# Minibinder mutants against a polyketide cyclase/dehydrase

The target is a polyketide cyclase/dehydrase from Actinomycetes.

Target sequence: MSVARFTAHREIAAPADAAWRLVTDWTAHGRWVPLTTVWVRSGDGGAGTVFVGRSGVGRAAFDDVMEVVRFEPPTATRAGTAGIVHVGRVVLGTAEVQVVPLPGDRCRVRWTEDIALVSRQLSRPLLPALVLGGRLSFGHVLAQVARELEGAAPAPPAG

Starting binder sequence: MSEEEKEDFKEFNKDATKLFDGLLKTVDDKRDLIIAAVILFMDAGFTGKKLFEKLLEKIKKKF

A model of the two together, with the target as the first chain:
Amino acid sequence: MSVARFTAHREIAAPADAAWRLVTDWTAHGRWVPLTTVWVRSGDGGAGTVFVGRSGVGRAAFDDVMEVVRFEPPTATRAGTAGIVHVGRVVLGTAEVQVVPLPGDRCRVRWTEDIALVSRQLSRPLLPALVLGGRLSFGHVLAQVARELEGAAPAPPAG
Amino acid sequence: MSEEEKEDFKEFNKDATKLFDGLLKTVDDKRDLIIAAVILFMDAGFTGKKLFEKLLEKIKKKF
């Protein structure tokens, strides 16, 4: 079983607690991830919560089952951290979300995934796509999170 | 989506197609190929709808 590790991060012009609330609103991830719906199976969003991401269309879809195992919101000086374990039949591994307060009502969000596919036929050949594509996709997710928090449509950095 | 992001996803889409063609040769489980197609589409972001449709067509053609 080959493990793909990728990290995305972004500095956001918003307070850490606002960014924390948005990135840990698990169902909101469905609007940032293409063809994906996320729902909470049980729990209140914090530790012990089980949530599911279904990606695909109709029968051409799979479920990614996740459990929140750590949920520590940020304070004015302490980073917030959420730990997630992928526990389903398709995707296994861990994820971590970190929200670090910065001076000036700013923060930095970091999202790390260490995931593996259960399928032995897919695990190794998909590894490069999971690493590279995961970094790009989560980078895009964090850009959308920043846009929502900063109150503007995503404007690409002017060249 | 920035122009840089669009270009990164376009490059990924090319590589994803080549990778999937290899999977079609070596993976005989239709469910696994569907999972792979979905993963590659999710990784392709907003640029991936055409990719996903193409990959599903390739699966349909095989089975």

All structures and outcomes here are predictions, with no experimental measurement of affinity behind them.

## 1. V38I

V38I scores about level with the starting design, the first parent sequence. V38, in the binder's second helix, rests against target S55, G56 and F62. Isoleucine keeps these partners and reaches target A61, while binder F52 loses touch with target V57. There seems to be room for an extra methyl group, but no reward for it. The parent sequence stays.

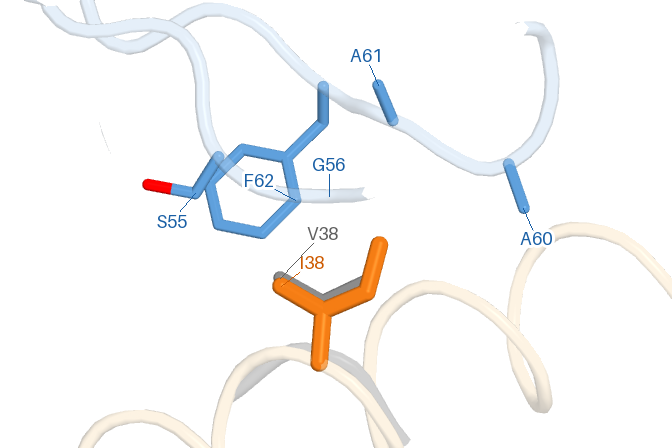
V38I beside target S55, G56, A60, A61 and F62, with the old side chain in gray, the new one in orange and target residues in blue. Each close-up shows one of several predicted models, with close polar atoms joined by dashes; the text goes by what most predictions agree on, which may be fewer bonds.

## 2. T26F

The calculation strongly disfavors T26F. T26, in the binder's first helix, only grazes target Q121, yet with phenylalanine the binder cannot be placed reliably on the target. A large ring may be hard to accommodate here, though so slight an original contact does not explain the size of the loss. T26 is kept.

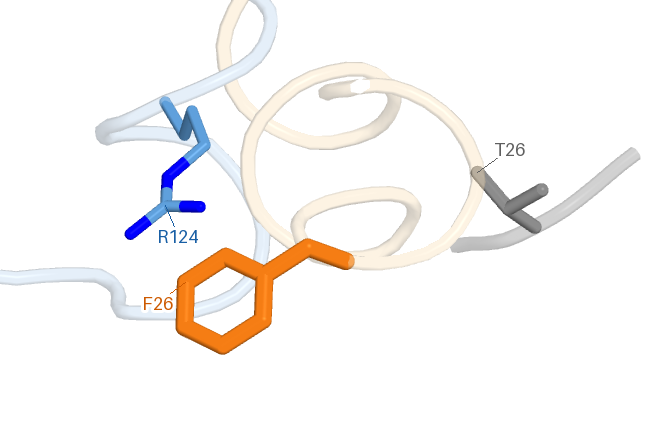
The T26F mutant laid onto the parent sequence's pose, with target R124.

## 3. F52L

F52L is neither favored nor disfavored. In the binder's third helix, F52 lies against target L35 and V57, which the smaller leucine scarcely reaches. Binder F9 also loses its contact with target H140. That neither loss registers suggests the full ring at position 52 is dispensable in this background. The change is not carried forward.

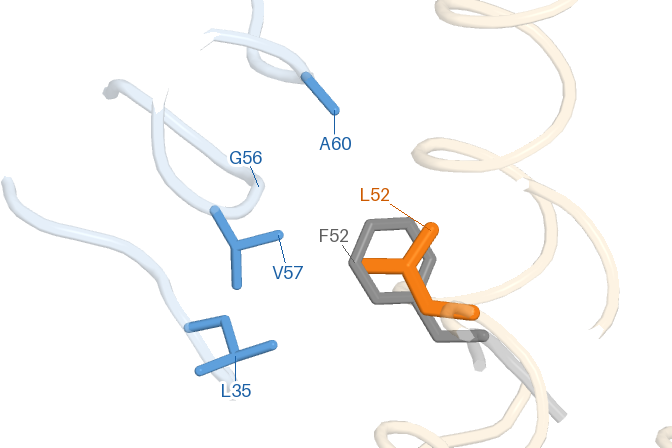
F52L with target L35, G56, V57 and A60.

## 4. D32Y

This mutant scores below the parent sequence. D32, in the binder's second helix, hydrogen-bonds to target S119 and touches L122. Tyrosine lies against target S119, Q121 and L122 but makes no such bond, and binder F9 parts from target H140. Broader packing appears to be a poor trade for the hydrogen bond, and D32 stays.

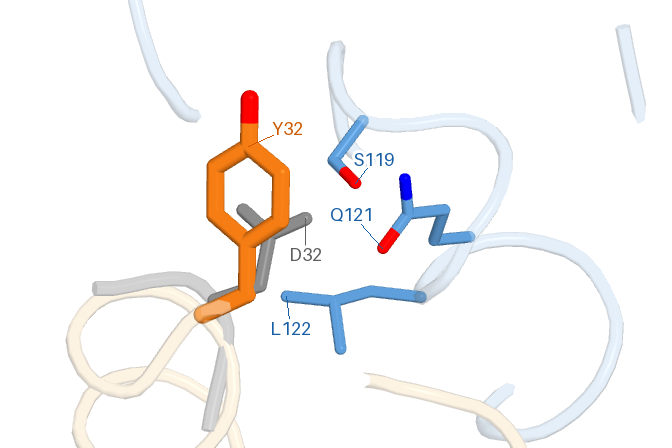
D32Y next to target S119, Q121 and L122.

## 5. I39Y

I39Y is inferior by the score and is dropped. From the middle of the binder's second helix, I39 meets the hydrophobic target residues F62 and L117. Tyrosine keeps L117 but exchanges F62 for V91 and L130.

Contacts shift elsewhere too. Binder A36 gains target L126, and binder F41 gains target S55 and G56, while binder V38, F46 and F52 lose target G56, H140 and V57, respectively. The long, polar-tipped ring probably makes the helix sit less comfortably.

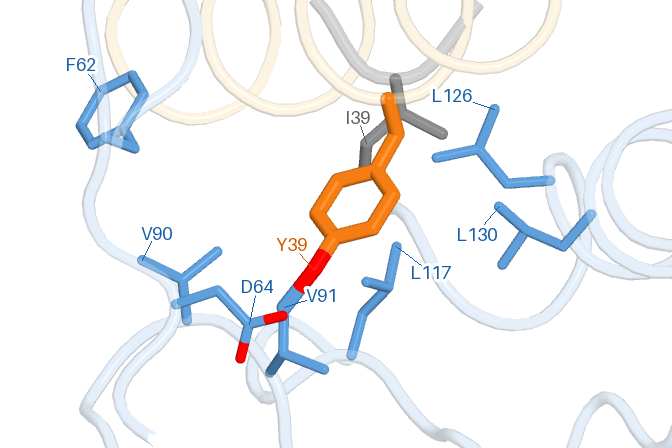
I39Y among target F62, D64, V90, V91, L117, L126 and L130.

## 6. A36F

A36F falls far below the parent sequence. The methyl group of A36, in the binder's second helix, tucks against target L122. The mutant yields no trustworthy model of the complex, so its contacts cannot be read. A plausible inference is that the ring needs more space than this position offers. Alanine remains.

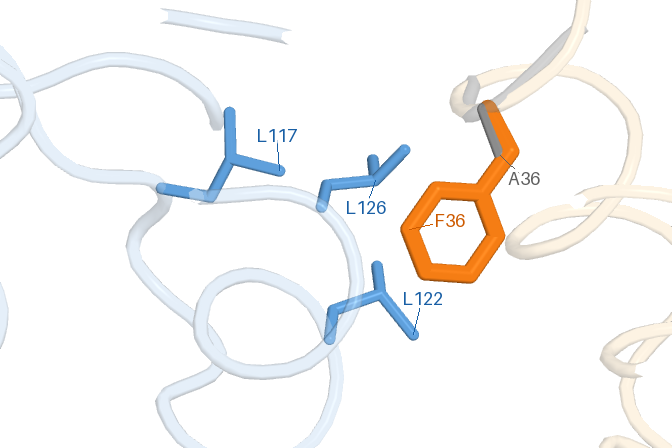
A36F with target L117, L122 and L126.

## 7. M42Q

The calculation is indifferent to M42Q. M42, in the binder's second helix, leans on target S55. Glutamine instead hydrogen-bonds to target T36 and S55, while binder A36 loses target L122. These hydroxyl-bearing residues seem to accept either partner, perhaps because the new bonds only repay the cost of stripping water from the amide. M42 is retained.

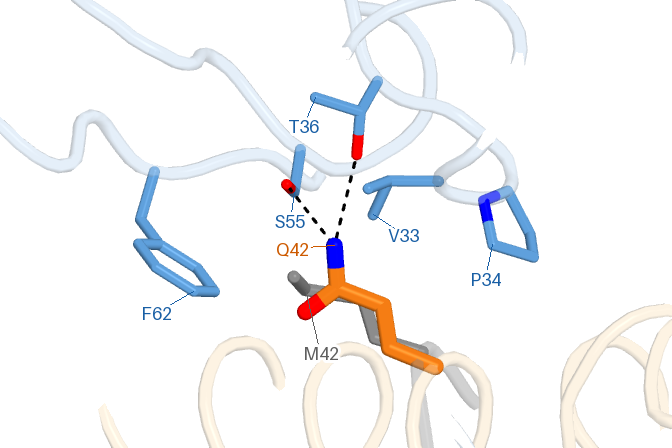
M42Q near target V33, P34, T36, S55 and F62.

## 8. V38E

V38E is heavily disfavored and is set aside. Where binder V38 fits against target S55, G56 and F62, glutamate leaves the binder without a dependable placement. The likely cause is a charge forced against an aromatic ring and backbone, at a site that tolerates nonpolar isoleucine.

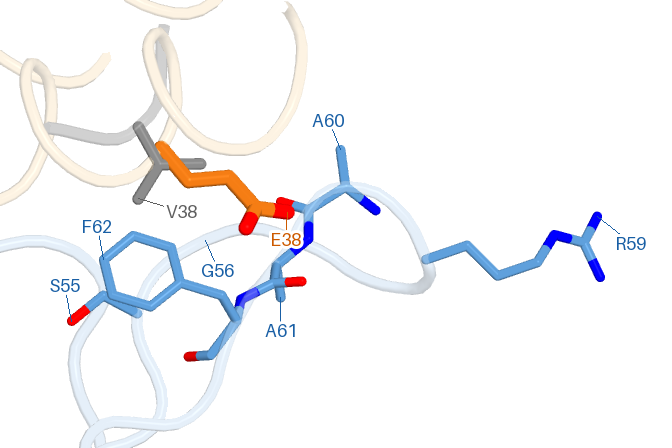
The V38E mutant laid onto the parent sequence's pose, with target S55, G56, R59, A60, A61 and F62.

## 9. F41G

F41G scores far above the parent sequence and replaces it. F41, in the binder's second helix, presses on P34 and L35 in a target loop, which glycine only brushes. With the ring gone, binder D43 forms a hydrogen bond to target S137 and binder K49 settles against target L35, although binder L19 loses target L126.

Glycine usually destabilizes a helix, so the gain suggests that the ring is an obstacle whose removal lets the binder seat better. A side chain can touch the target and still work against the fit.

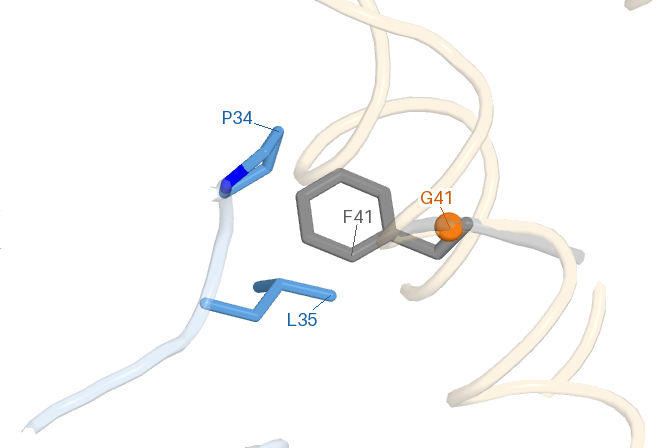
F41G opposite target P34 and L35.

## 10. A36I

Against the new parent sequence, which carries F41G, A36I is disfavored. Isoleucine keeps alanine's contact with target L122 and adds L126. However, binder D32 loses its hydrogen bond to target S119, binder I35 leaves target L122, and binder F12 shifts from target A129 to L136. Together with A36F, this suggests that bulk here pries neighbors away from their partners. A36 stays.

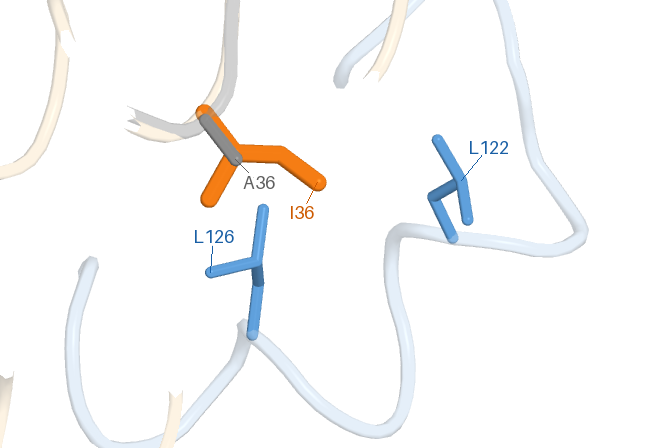
A36I beside target L122 and L126.

## 11. V38W

By the score, V38W is far inferior to the parent sequence. Tryptophan retains valine's contacts with target S55 and F62 but not G56. Binder I39, M42 and F52 gain target L130, S137 and G56, respectively. In the first helix, meanwhile, binder D8 and F9 lose target L136, and binder F12 loses target A129. The indole may act as a wedge that tilts that helix away. Valine is kept.

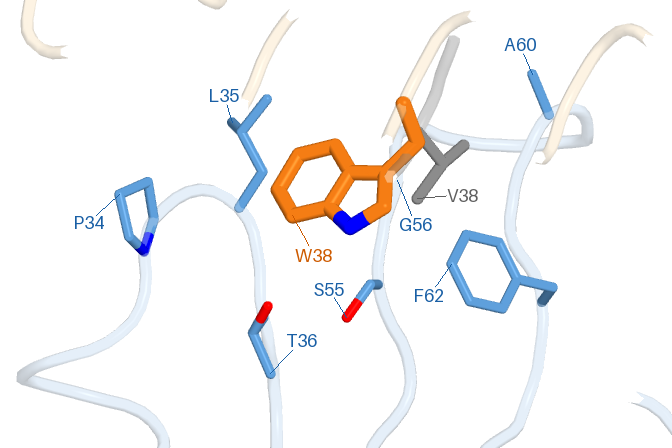
V38W among target P34, L35, T36, S55, G56, A60 and F62.

## 12. I39V

I39V ties with the parent sequence, roughly speaking, and is not adopted. Valine preserves the contacts with target F62 and L117 and also touches L130. Set beside the tyrosine mutant, this suggests that the hydrophobic patch suits a compact, branched side chain, with little concern for one methyl group.

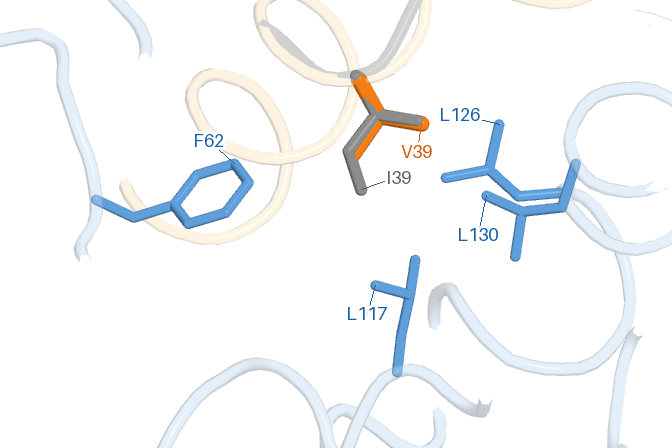
I39V with target F62, L117, L126 and L130.

## 13. D43L

The calculation favors D43L, which joins F41G in the parent sequence. D43, late in the binder's second helix, sits against target G133 and hydrogen-bonds to S137. Leucine gives up that bond and covers both L130 and G133 on the target helix. Binder F9 gains target S137, while binder L23 loses target L126.

A glycine leaves a shallow, largely nonpolar hollow on a helix face. Leucine probably fills it without the cost of partly burying a carboxylate.

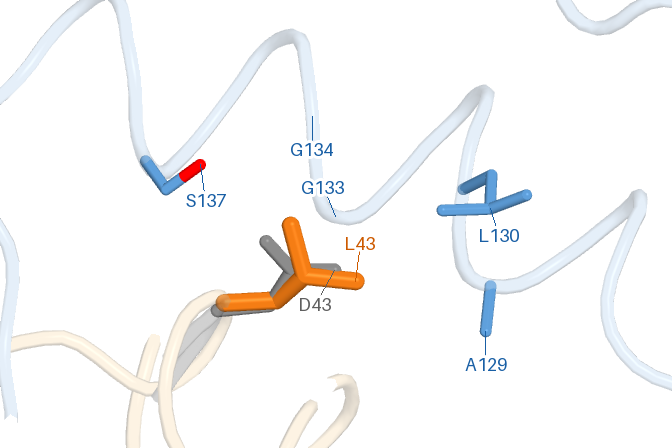
D43L facing target A129, L130, G133, G134 and S137.

## 14. D32E

D32E scores on a par with the parent sequence, now bearing F41G and D43L. Glutamate maintains the hydrogen bond to target S119 but no longer touches L122. Binder L23 picks up that target leucine, and binder L56 loses target A60. Alongside D32Y, this points to the bond mattering more than the length of the acid. D32 remains.

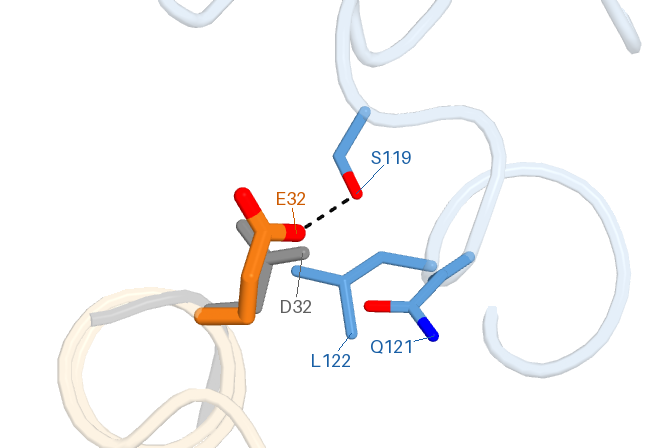
D32E near target S119, Q121 and L122.

## 15. D8L

D8L makes no appreciable difference to the score. D8, in the binder's first helix, lies against target L136, and leucine does the same. Pairing two leucines might be expected to help, but this contact may be too peripheral to matter much. The parent sequence is unchanged.

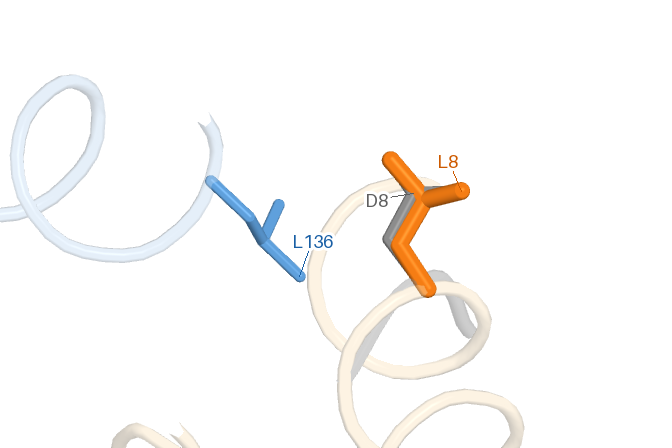
D8L beside target L136.

## 16. D8E

The calculation rates D8E about equal to the parent sequence, so D8 stays. Glutamate keeps both the negative charge and the contact with target L136. With aspartate, glutamate and leucine faring alike, this binder position appears to have little preference among them.

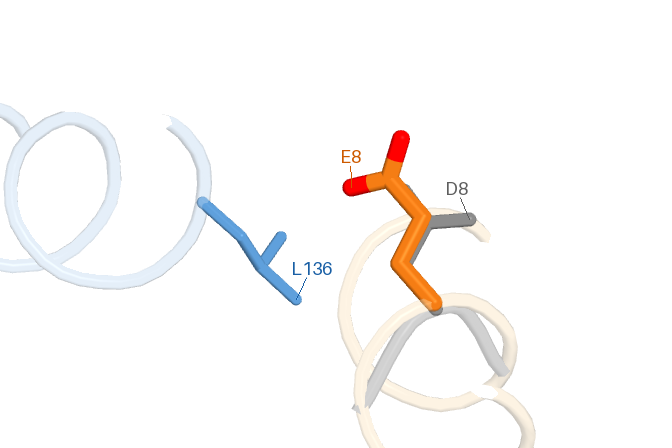
D8E next to target L136.

## 17. L43V

L43V scores below the parent sequence. The shorter valine still meets target G133 but falls short of L130, which binder I39 now touches. Binder E5 also loses a hydrogen bond to target H140, and binder M42 loses target V33. Hydrophobicity alone seems insufficient: leucine's reach, and perhaps its greater helix propensity, may matter too. L43 is retained.

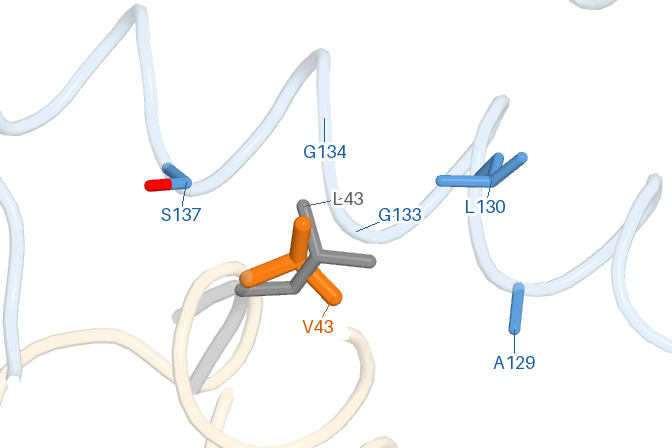
L43V facing target A129, L130, G133, G134 and S137.

## 18. D28L

D28L is neutral by the score. Binder residue 28, in the loop between the first and second helices, only skims target Q121 as either aspartate or leucine. It probably lies too far toward the rim for a hydrophobic side chain to pay off. The change is not taken up.

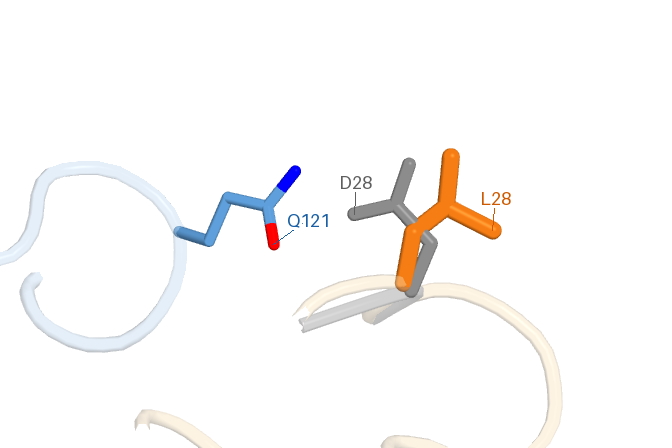
D28L with target Q121.

## 19. R31E

R31E scores much like the parent sequence. R31, early in the binder's second helix, hydrogen-bonds to the backbone of target A61, whereas glutamate makes no lasting contact with the target. Losing the bond and reversing the charge have no evident cost, perhaps because water readily takes arginine's place. R31 stays.

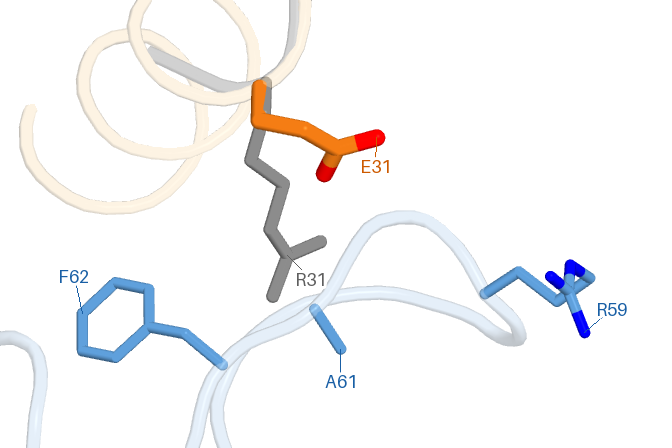
R31E near target R59, A61 and F62.

## The resulting design and what the predictions favor

The best design overall carries F41G and D43L. It scores far above the starting binder, and its interface is predicted with confidence.

Final binder sequence: MSEEEKEDFKEFNKDATKLFDGLLKTVDDKRDLIIAAVILGMLAGFTGKKLFEKLLEKIKKKF

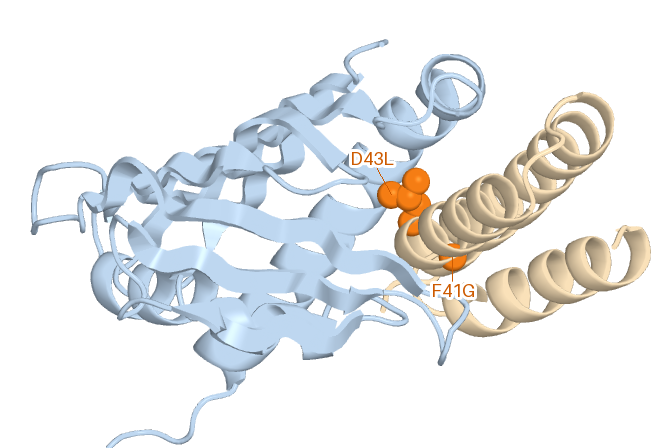
The whole final complex, with the target in pale blue, the binder in pale orange and the changed residues, G41 and L43, as orange spheres.

The binder's second helix carries the center of the modelled interface. Its I35, V38, I39 and M42 gather around target F62, while A36, L40 and L43 follow target L122, L126 and L130. From the first helix, F9 lies against target L136, S137 and H140, and F12 against target A129 and G133. The roles of binder F9, F12, I35 and L40 rest on contacts alone, since no mutant tests them.

The predictions favor valine or isoleucine at binder positions 38 and 39, and a residue as small as alanine at 36. At 41, opposite target P34 and L35, they much prefer glycine to phenylalanine. Position 43 does best with leucine, which spans target L130 and G133, and position 32 with an acid that can hydrogen-bond to target S119. Positions 8, 28, 31, 42 and 52 tolerate the changes tried, without gain.

For predicted binding, the things to avoid are large aromatic rings at binder positions 26, 32, 36, 38, 39 and 41, even isoleucine's bulk at 36, a negative charge at 38, and aspartate or the shorter valine in place of leucine at 43.